The target is a bacterial endonuclease.

Target sequence: MNKKFIQLAKDRNLLYRGGFLPYNPTLLEHARNLRKHATPEERKLWKFLKSLPIRVLRQRPIDHYIVDFYIPAQNTVIEIDGGQHFSEVGKQMDSTRTKTLELYDLKVLRYTNLEIISEFDAVCKLLYSEFALDR

Starting binder sequence: MAKKFTKEELKIARSFRAFADFLDDEDDPDKLGELLRKVKKAIKIVKKKLSPEIRKAFGLDQYIEDYSDLNPDNPESIEALFQ

Modelled complex:
């Protein structure tokens, strides 16, 4: 259990379950729906990640957000950018999301849908190396 | 250095991994308690029958660590946040 974040969870009214980072439990139903209705890019990356000898969670509530993939042992979140955001509000929400995840000492790796579709072998090679599986 | 595992060890490792991955997708509180009870029982079998080497090869140790702290009767207890 990572007790480092207990005070942060209290301050932000979050639930803390063993082996997981603090999260807003009202997100659980939406997270389940996202897993049932995964995009093709999400399903493609999920299939690869599940083939690795690591625990990976998909559509996981952390704080007030649902992250696409979370790897607990590596303190890593992987996000697939589903589109380009041109609005100033969208850009501010993305920055707040990243800053919040960094409070939990999470590394955030981001890939576009295009990278998953068109450069997938390179993405897989980078992830394999990132998780020290090529040593 | 290739490490060979027995057919029984591989079956246990694969079955545990598959069940744990299914449990991770299941967030319904009404179902989670029963699933957690089953996986904690399976953890005892895994620890008894599988060597550290096969557990590492299948990434099982993180699942074992993460599930060991959960209470099947109240898996999302706020008391766990403040204990």
């Amino acid at each position: 259990m990572n007790k480092k974040f207990i005070q942060l969870a209290k301050d932000r009214n979050l639930l803390y379950r063993g082996g997981f980072l603090p999260y807003n439990p009202t997100l659980l139903e939406h997270a389940r729906n996202l897993r049932k209705h995964a995009t093709p890019e999400e399903r493609k990356l999920w299939k690869f990640l599940k083939s690795l000898p690591i625990r990976v969670l998909r559509q996981r509530p952390i704080d007030h957000y649902i992250v696409d993939f979370y790897i607990p042992a590596q303190n890593t979140v992987i996000e697939i950018d589903g589109g380009q955001h041109f609005s100033e509000v969208g850009k501010q929400m993305d920055s707040t999301r990243t800053k919040t995840l960094e409070l939990y000492d999470l590394k955030v790796l981001r890939y576009t849908n295009l990278e998953i579709i068109s450069e997938f072998d390179a993405v897989c090679k980078l992830l394999y190396s990132e998780f020290a599986l090529d040593r | 250095m290739a490490k060979k595992f027995t057919k029984e060890e591989l079956k246990i490792a694969r079955s545990f991994r598959a069940f744990a991955d299914f449990l991770d997708d299941e967030d319904d509180p009404d179902k989670l308690g029963e699933l957690l009870r089953k996986v904690k029982k399976a953890i005892k079998i895994v620890k008894k029958k599988l060597s550290p080497e096969i557990r590492k090869a299948f990434g099982l140790d993180q699942y074992i660590e993460d599930y060991s702290d959960l209470n099947p009767d109240n898996p999302e207890s706020i008391e766990a946040l403040f204990q």

All the structures here are computed rather than measured, so read every effect on binding as a prediction.

The first variant carries D27Y, D28Y, D69L and F82W. Of these binder residues, only D27 has steady contacts, resting against target R32 and forming a salt bridge with target R35. Predicted affinity is essentially unchanged, so the starting design remains the template, the best design so far on which each variant is built. Y28 grazes target R32, and the other new side chains find no lasting partner. Binder E26 gains a salt bridge to target R32, which may offset the one lost.

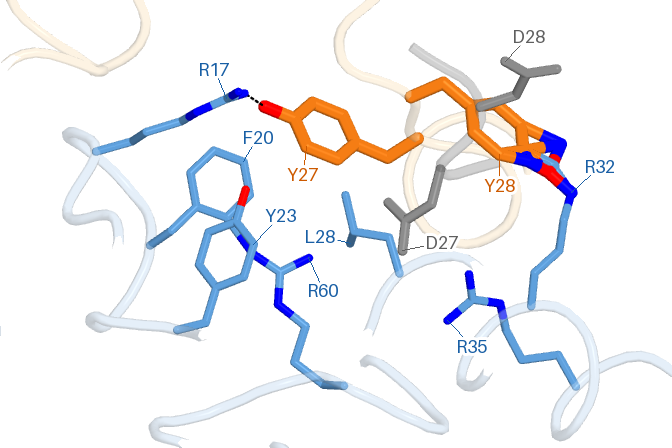
D27Y and D28Y near target R32 and R35, with old side chains in gray, new ones in orange and target residues in blue. Here and below, any dashes link polar atoms that lie close in one sampled model; the description keeps to bonds found in a majority of the models.

Next come R17M and D25Q. Binder R17 hydrogen-bonds to the backbone of target K50, L52 and I54, while D25 pairs with target R58. The variant is a much poorer predicted binder, with no reliable docking position. Methionine's side chain cannot donate hydrogen bonds and glutamine has no charge, so either mutation could be responsible.

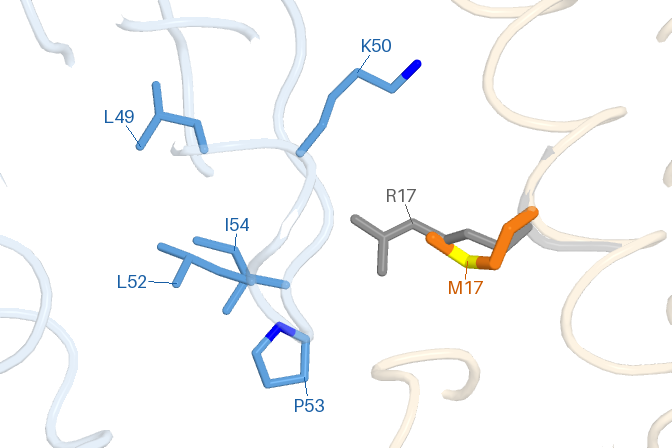
R17M, overlaid on the earlier pose, with target K50, L52 and I54.

D24W, D25Q, E76D and L81M alter the binder's acids more broadly. D24 forms a salt bridge with target R55 and leans on target L57, D25 pairs with target R58, and E76 with the target's R17. L81 has no steady contact. Predicted affinity is far lower, and the placement becomes uncertain. Removing neighboring negative charges from an arginine-rich site is a plausible cause.

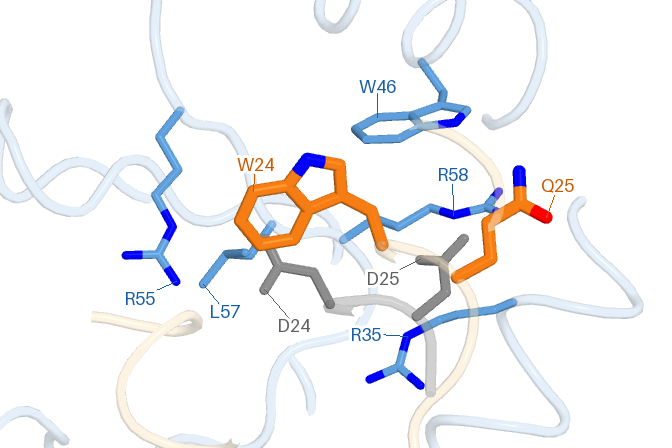
D24W and D25Q with target R55, L57 and R58.

Another variant combines Y63F, E76Q, F82Y and Q83P. Binder Y63 lies against target R55 and E76 pairs with target R17, while F82 and Q83 have no regular partners. This is a poorer predicted binder. F63 still meets target R55, though binder Y67 no longer does, and Q76 only skims target R17. At the binder's tail, Y82 brushes target R60 and P83 settles on target F20 and Y23, apparently too little to compensate.

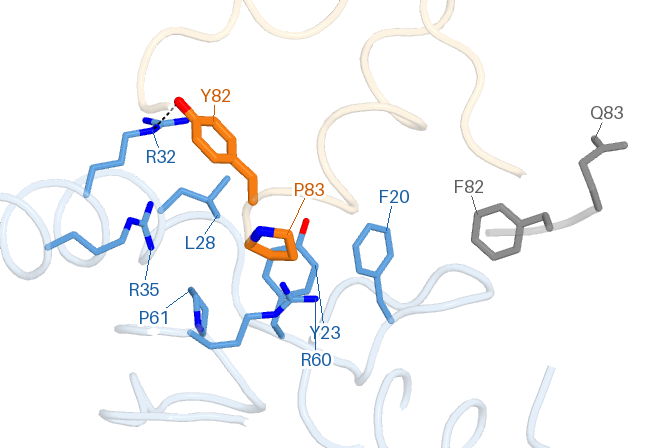
Q83P and F82Y near target F20, Y23 and R60, with the old binder overlaid on the new pose.

F22Q and A80K change binder residues that make no steady contact with the target. Predicted affinity is higher, and this variant becomes the template. Q22 stays clear of the target, K80 lightly touches target R17 and G18, and binder E76 stops packing against target R17 but keeps its salt bridge. These small shifts do not explain the gain.

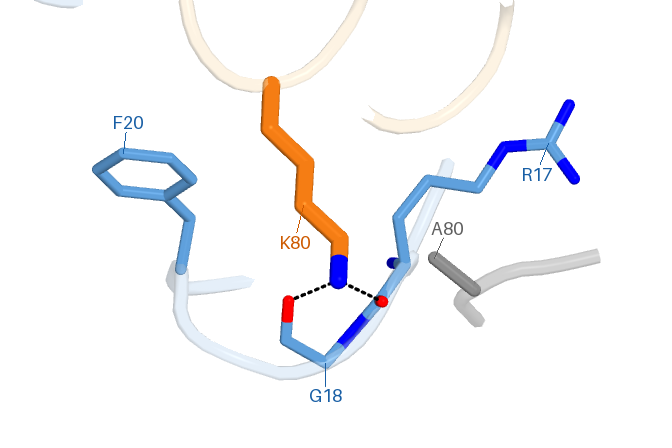
A80K near target R17, G18 and F20, with the old binder overlaid on the new pose.

On that template come R17V, D25F, K56Y and G59D. Binder R17 bonds to the target backbone and D25 to target R58; K56 and G59 sit at the edge of target P53, with G59 also near I54. Predicted affinity is much lower, and no convincing complex forms. The hydrophobic replacements at 17 and 25 cannot reproduce the polar contacts, which probably contributes.

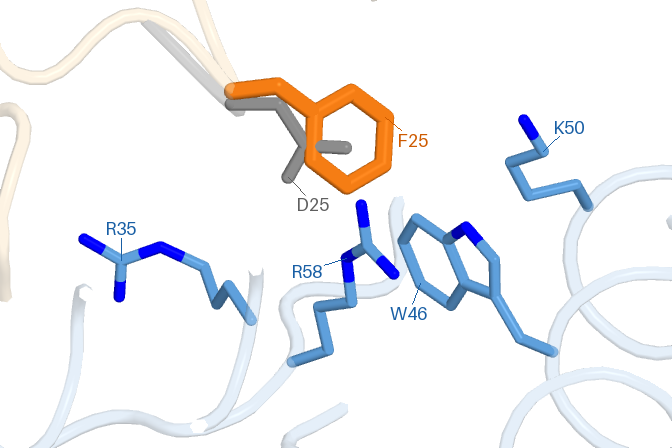
D25F, overlaid on the earlier pose, with target W46 and R58.

G59F and Y63W enlarge the binder's loop glycine beside target P53 and I54 and its tyrosine on target R55. The result is a far poorer predicted binder. F59 does rest on target P53, and W63 on target R55. However, binder D24 loses a backbone hydrogen bond with target R60, and binder D27 and D66 stop packing on target R32 and R55, respectively. The extra bulk may prevent the rest of the binder from seating.

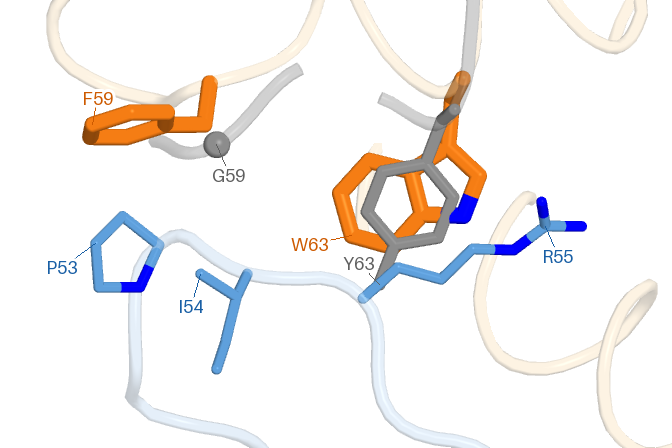
Y63W and G59F with target P53, I54 and R55.

The next set is D25N, D27Y, K56Q and D66Y. The binder's aspartates form salt bridges with target R58, R35 and R55, respectively, and K56 grazes target P53. Predicted affinity is sharply lower, without a dependable pose. D27Y was tolerated earlier, so suspicion falls on D25N, D66Y or the combined loss of charge.

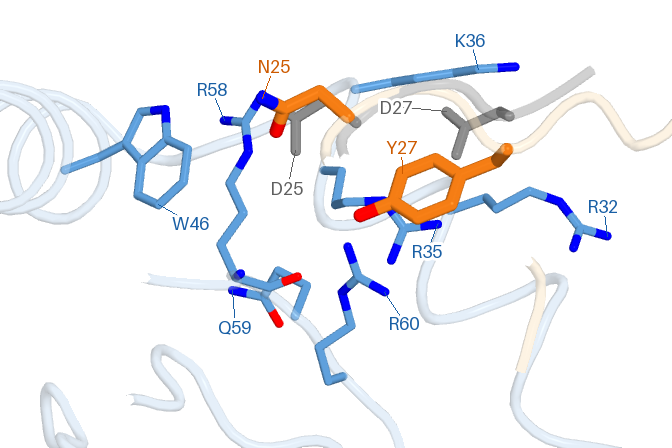
D27Y and D25N, overlaid on the earlier pose, with target R32, R35 and R58.

R17K, D24S, Q62N and F82Y arrive together. Binder R17 bonds to the target backbone, D24 engages target R55, L57 and R60, Q62 lies on target R55 and A73, and F82 now meets target R32. This variant is a much poorer predicted binder, and its position is unresolved. Serine drops the charge at 24 and asparagine shortens the reach at 62, but the effects cannot be separated.

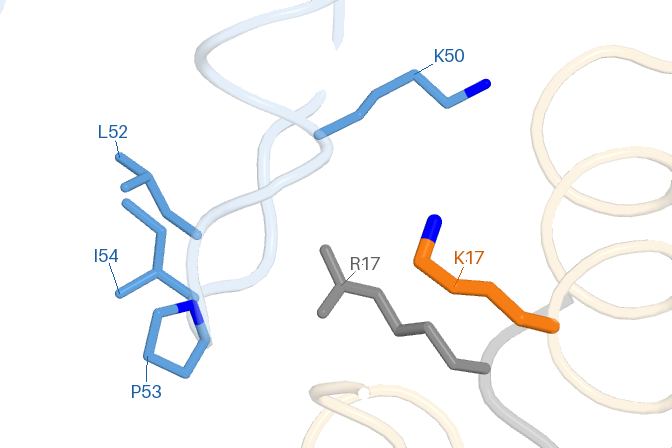
R17K with target K50, L52, P53 and I54.

R17I and F58W replace the binder's backbone-bonding arginine and a phenylalanine that skims target P53. Predicted affinity is far lower. The binder shifts, I17 holds no steady contact, and binder Q83 loses a hydrogen bond to the backbone of target L21. Since W58 skims target P53 much as before, the missing hydrogen-bond donor at 17 is the likelier cause.

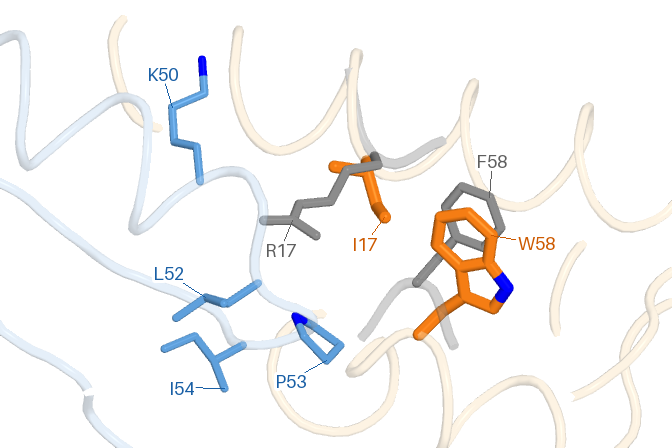
R17I and F58W with target K50, P53 and I54.

D24E lengthens the binder acid that engages target R55, L57 and R60, and F58L shrinks the side chain beside target P53. The pair gives a much poorer predicted binder that cannot be placed with confidence. The charge is preserved, so position 24 may need aspartate's exact length, although F58L could also disturb the binder's own packing.

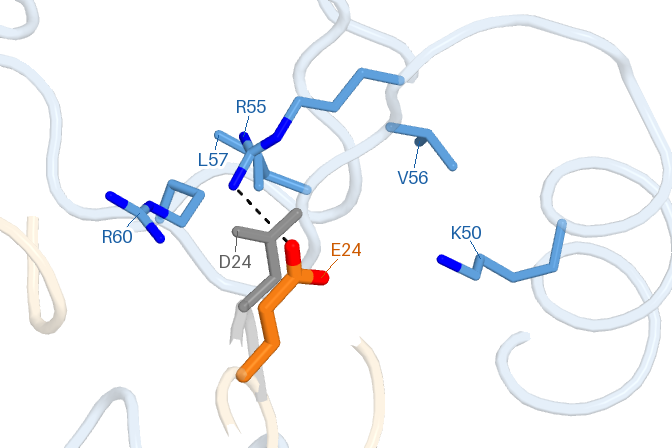
D24E with target R55, L57 and R60.

Q62K and Y67H change binder residues that both rest on target R55, with Q62 also reaching A73. Predicted affinity is much lower, and no clear binding mode emerges. A lysine next to the target's arginine could be repelled, and histidine offers a smaller packing surface than tyrosine.

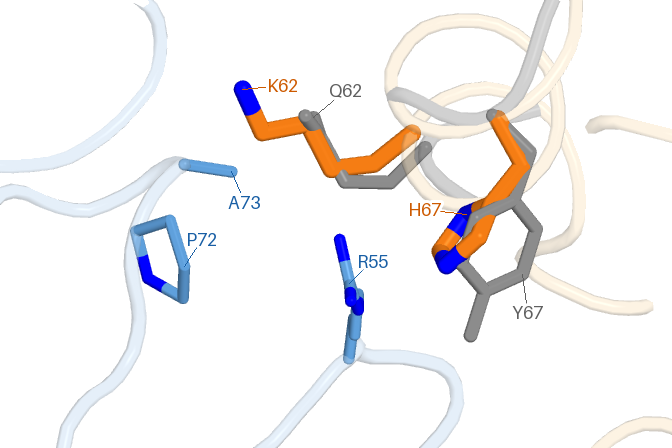
Q62K and Y67H, overlaid on the earlier pose, with target R55 and A73.

D66A and E76L remove binder acids that form salt bridges with target R55 and target R17, respectively. Predicted affinity is higher, and both mutations enter the template. A66 still packs against target R55, though binder Y67 eases away, and L76 just touches target R17. The contacts offer no clear reason for the improvement. Target R55 does keep binder D24 as a partner, and both alanine and leucine suit helices, which might help.

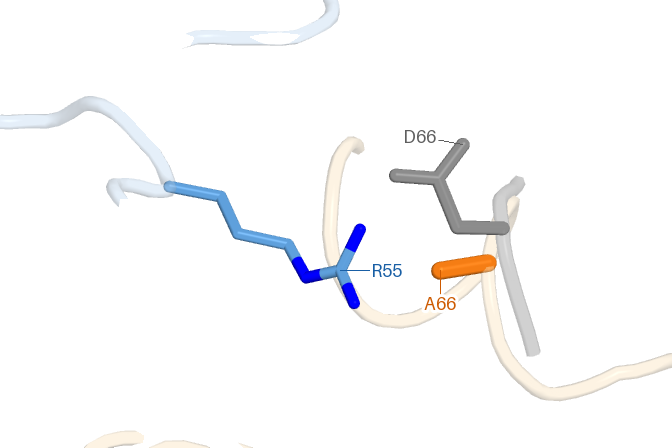
D66A beside target R55.

G59M and L81M put methionines where the binder lightly touches target P53 and R60, respectively. The variant is a far poorer predicted binder, with no trustworthy pose. Every replacement of G59 so far has come with a large loss, suggesting that this loop needs glycine's small size or backbone freedom, though it was never changed alone.

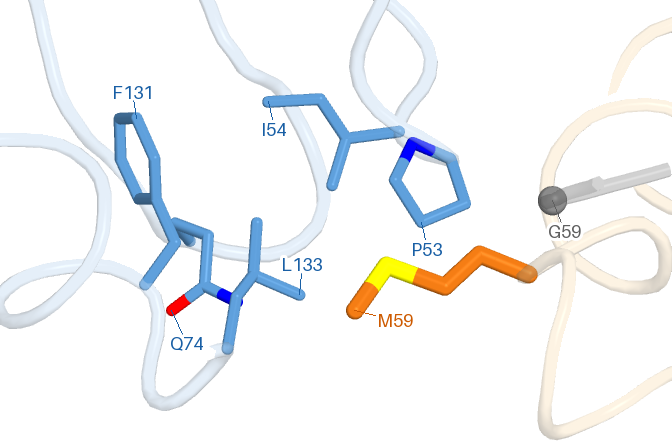
G59M with target P53 and I54.

Next are R17L, D24T, G59L and L76M. Binder R17 bonds to the target backbone while sitting near the like charge of target K50, and D24 holds target R55, L57 and R60. G59 and L76 graze target P53 and target R17, respectively. Predicted affinity is far lower, and docking is uncertain. Any relief of repulsion at 17 is probably outweighed by the lost polar contacts and the lost glycine.

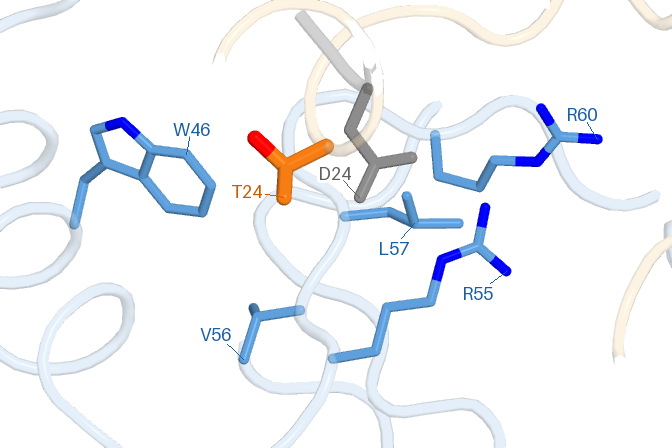
D24T with target R55, L57 and R60.

D25F and Q62W introduce aromatic rings. Binder D25 pairs with target R58, and in this template Q62 hydrogen-bonds to the backbone of target P53 and R55 while resting on I54 and A73. This is a much poorer predicted binder, lacking a settled position. Phenylalanine cannot form the salt bridge, and tryptophan is unlikely to fit where glutamine's slim amide reaches the backbone.

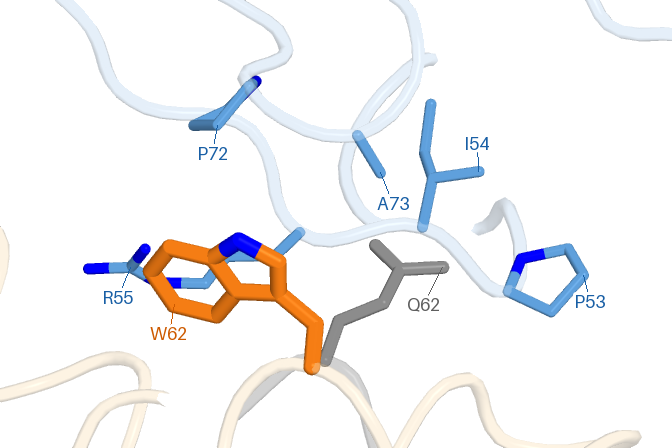
Q62W, overlaid on the earlier pose, with target P53, I54, R55 and A73.

Y63R and Q83W follow. Binder Y63 hydrogen-bonds to target K50 and lies against R55, while Q83 rests on target F20 and Y23. Predicted affinity is much lower, and the binder docks differently. R63 only brushes target K50, and W83 finds no lasting contact. A positive charge among the target's lysine and arginine may be what displaces the binder.

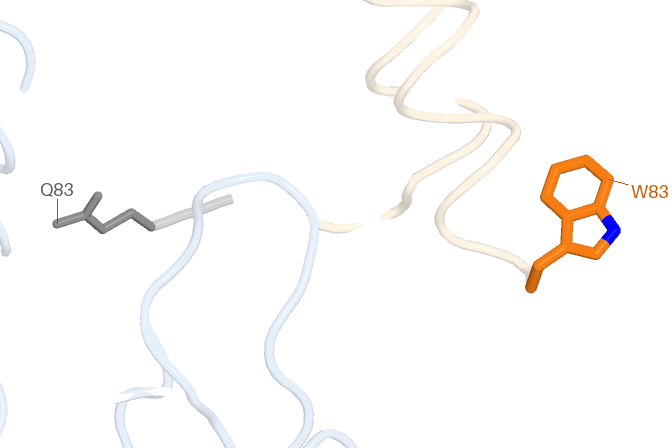
Q83W, with the old binder overlaid on the new pose and no target residue near enough to draw.

Another variant brings D24V, Q62Y, L76Y and K80Q. Binder D24 and Q62 flank target R55 and both bond to the target backbone; L76 grazes target R17, and K80 grazes target G19 and F20. It is a far poorer predicted binder, with no well-defined complex. The mutations at 24 and 62 are the main suspects, since every earlier variant altering either also fared badly.

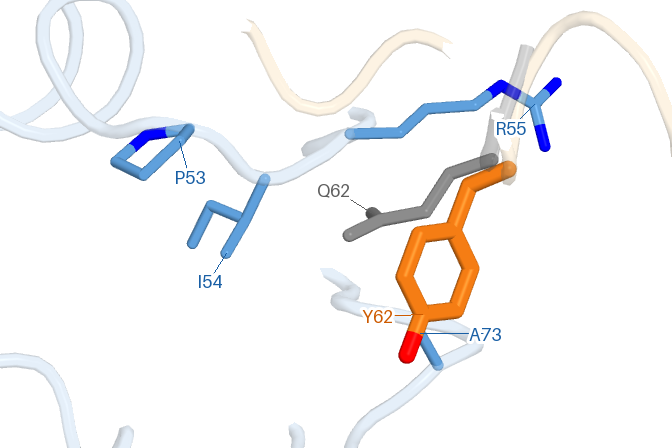
Q62Y, overlaid on the earlier pose, with target P53, I54, R55 and A73.

R17K, Y67F, F82L and Q83Y are then combined. Binder R17 bonds to the backbone of target K50, L52 and I54, Y67 skims target R55, F82 rests on target R32, and Q83 on target F20 and Y23. Predicted affinity is higher, making this the new template. K17 keeps the bond to target K50, F67 still skims target R55, and binder Y63 gains a bond to the backbone of target I54. L82 makes a backbone hydrogen bond with target R32. Y83 spreads across target F20, Y23, R60 and P61 and hydrogen-bonds to the P61 backbone. That ring and hydroxyl are a likely source of the gain, though no mutation is isolated. The result also suggests that R17K's earlier poor showing owed more to its companions.

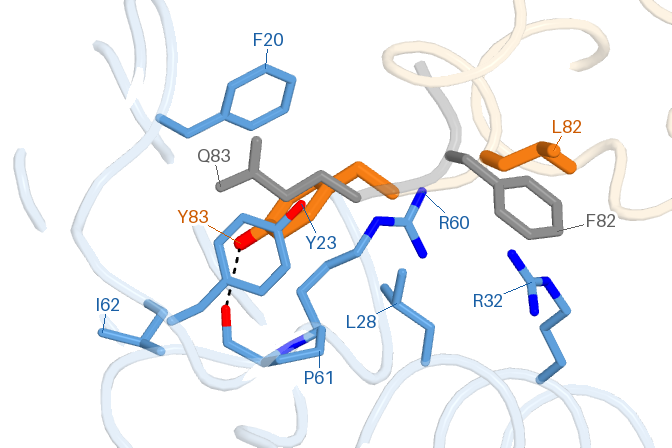
Q83Y and F82L with target F20, Y23, R32, R60 and P61.

That last variant is the best overall, a far better predicted binder than the start, with a confidently modeled interface. It carries R17K, F22Q, D66A, Y67F, E76L, A80K, F82L and Q83Y.

Final binder sequence: MAKKFTKEELKIARSFKAFADQLDDEDDPDKLGELLRKVKKAIKIVKKKLSPEIRKAFGLDQYIEAFSDLNPDNPLSIEKLLY

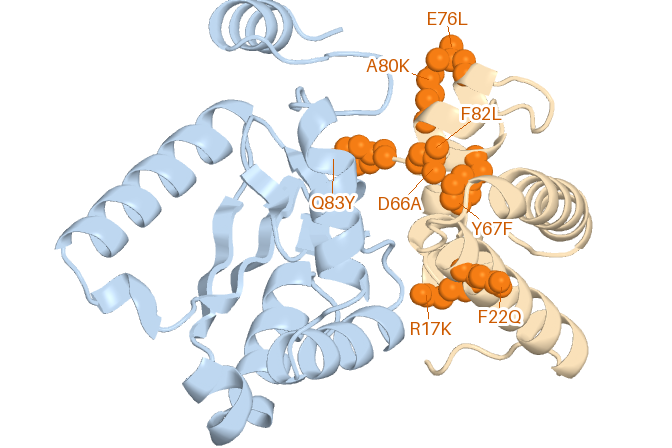
The final complex, with the target in pale blue, the binder in pale orange and side chains that differ from the start as orange spheres.

For this arginine-rich target, the predictions favor well-placed acids. Binder D24 pairs with target R55 and D25 with target R58, and every variant that altered either did far worse, always alongside other mutations. Binder D27 and E79 pair with target R35 and target R17. Not every salt bridge is needed: the acids at binder positions 66 and 76 could go, and D27Y was tolerated once.

The models also favor side chains that reach the target's backbone: lysine or arginine at binder position 17, glutamine at 62 and tyrosine at 63. At the binder's tail, they favor a tyrosine at 83 covering the target's F20, Y23 and P61 patch. They argue against hydrophobic residues at 17, replacing G59, and added bulk or positive charge at 62 and 63, beside target R55.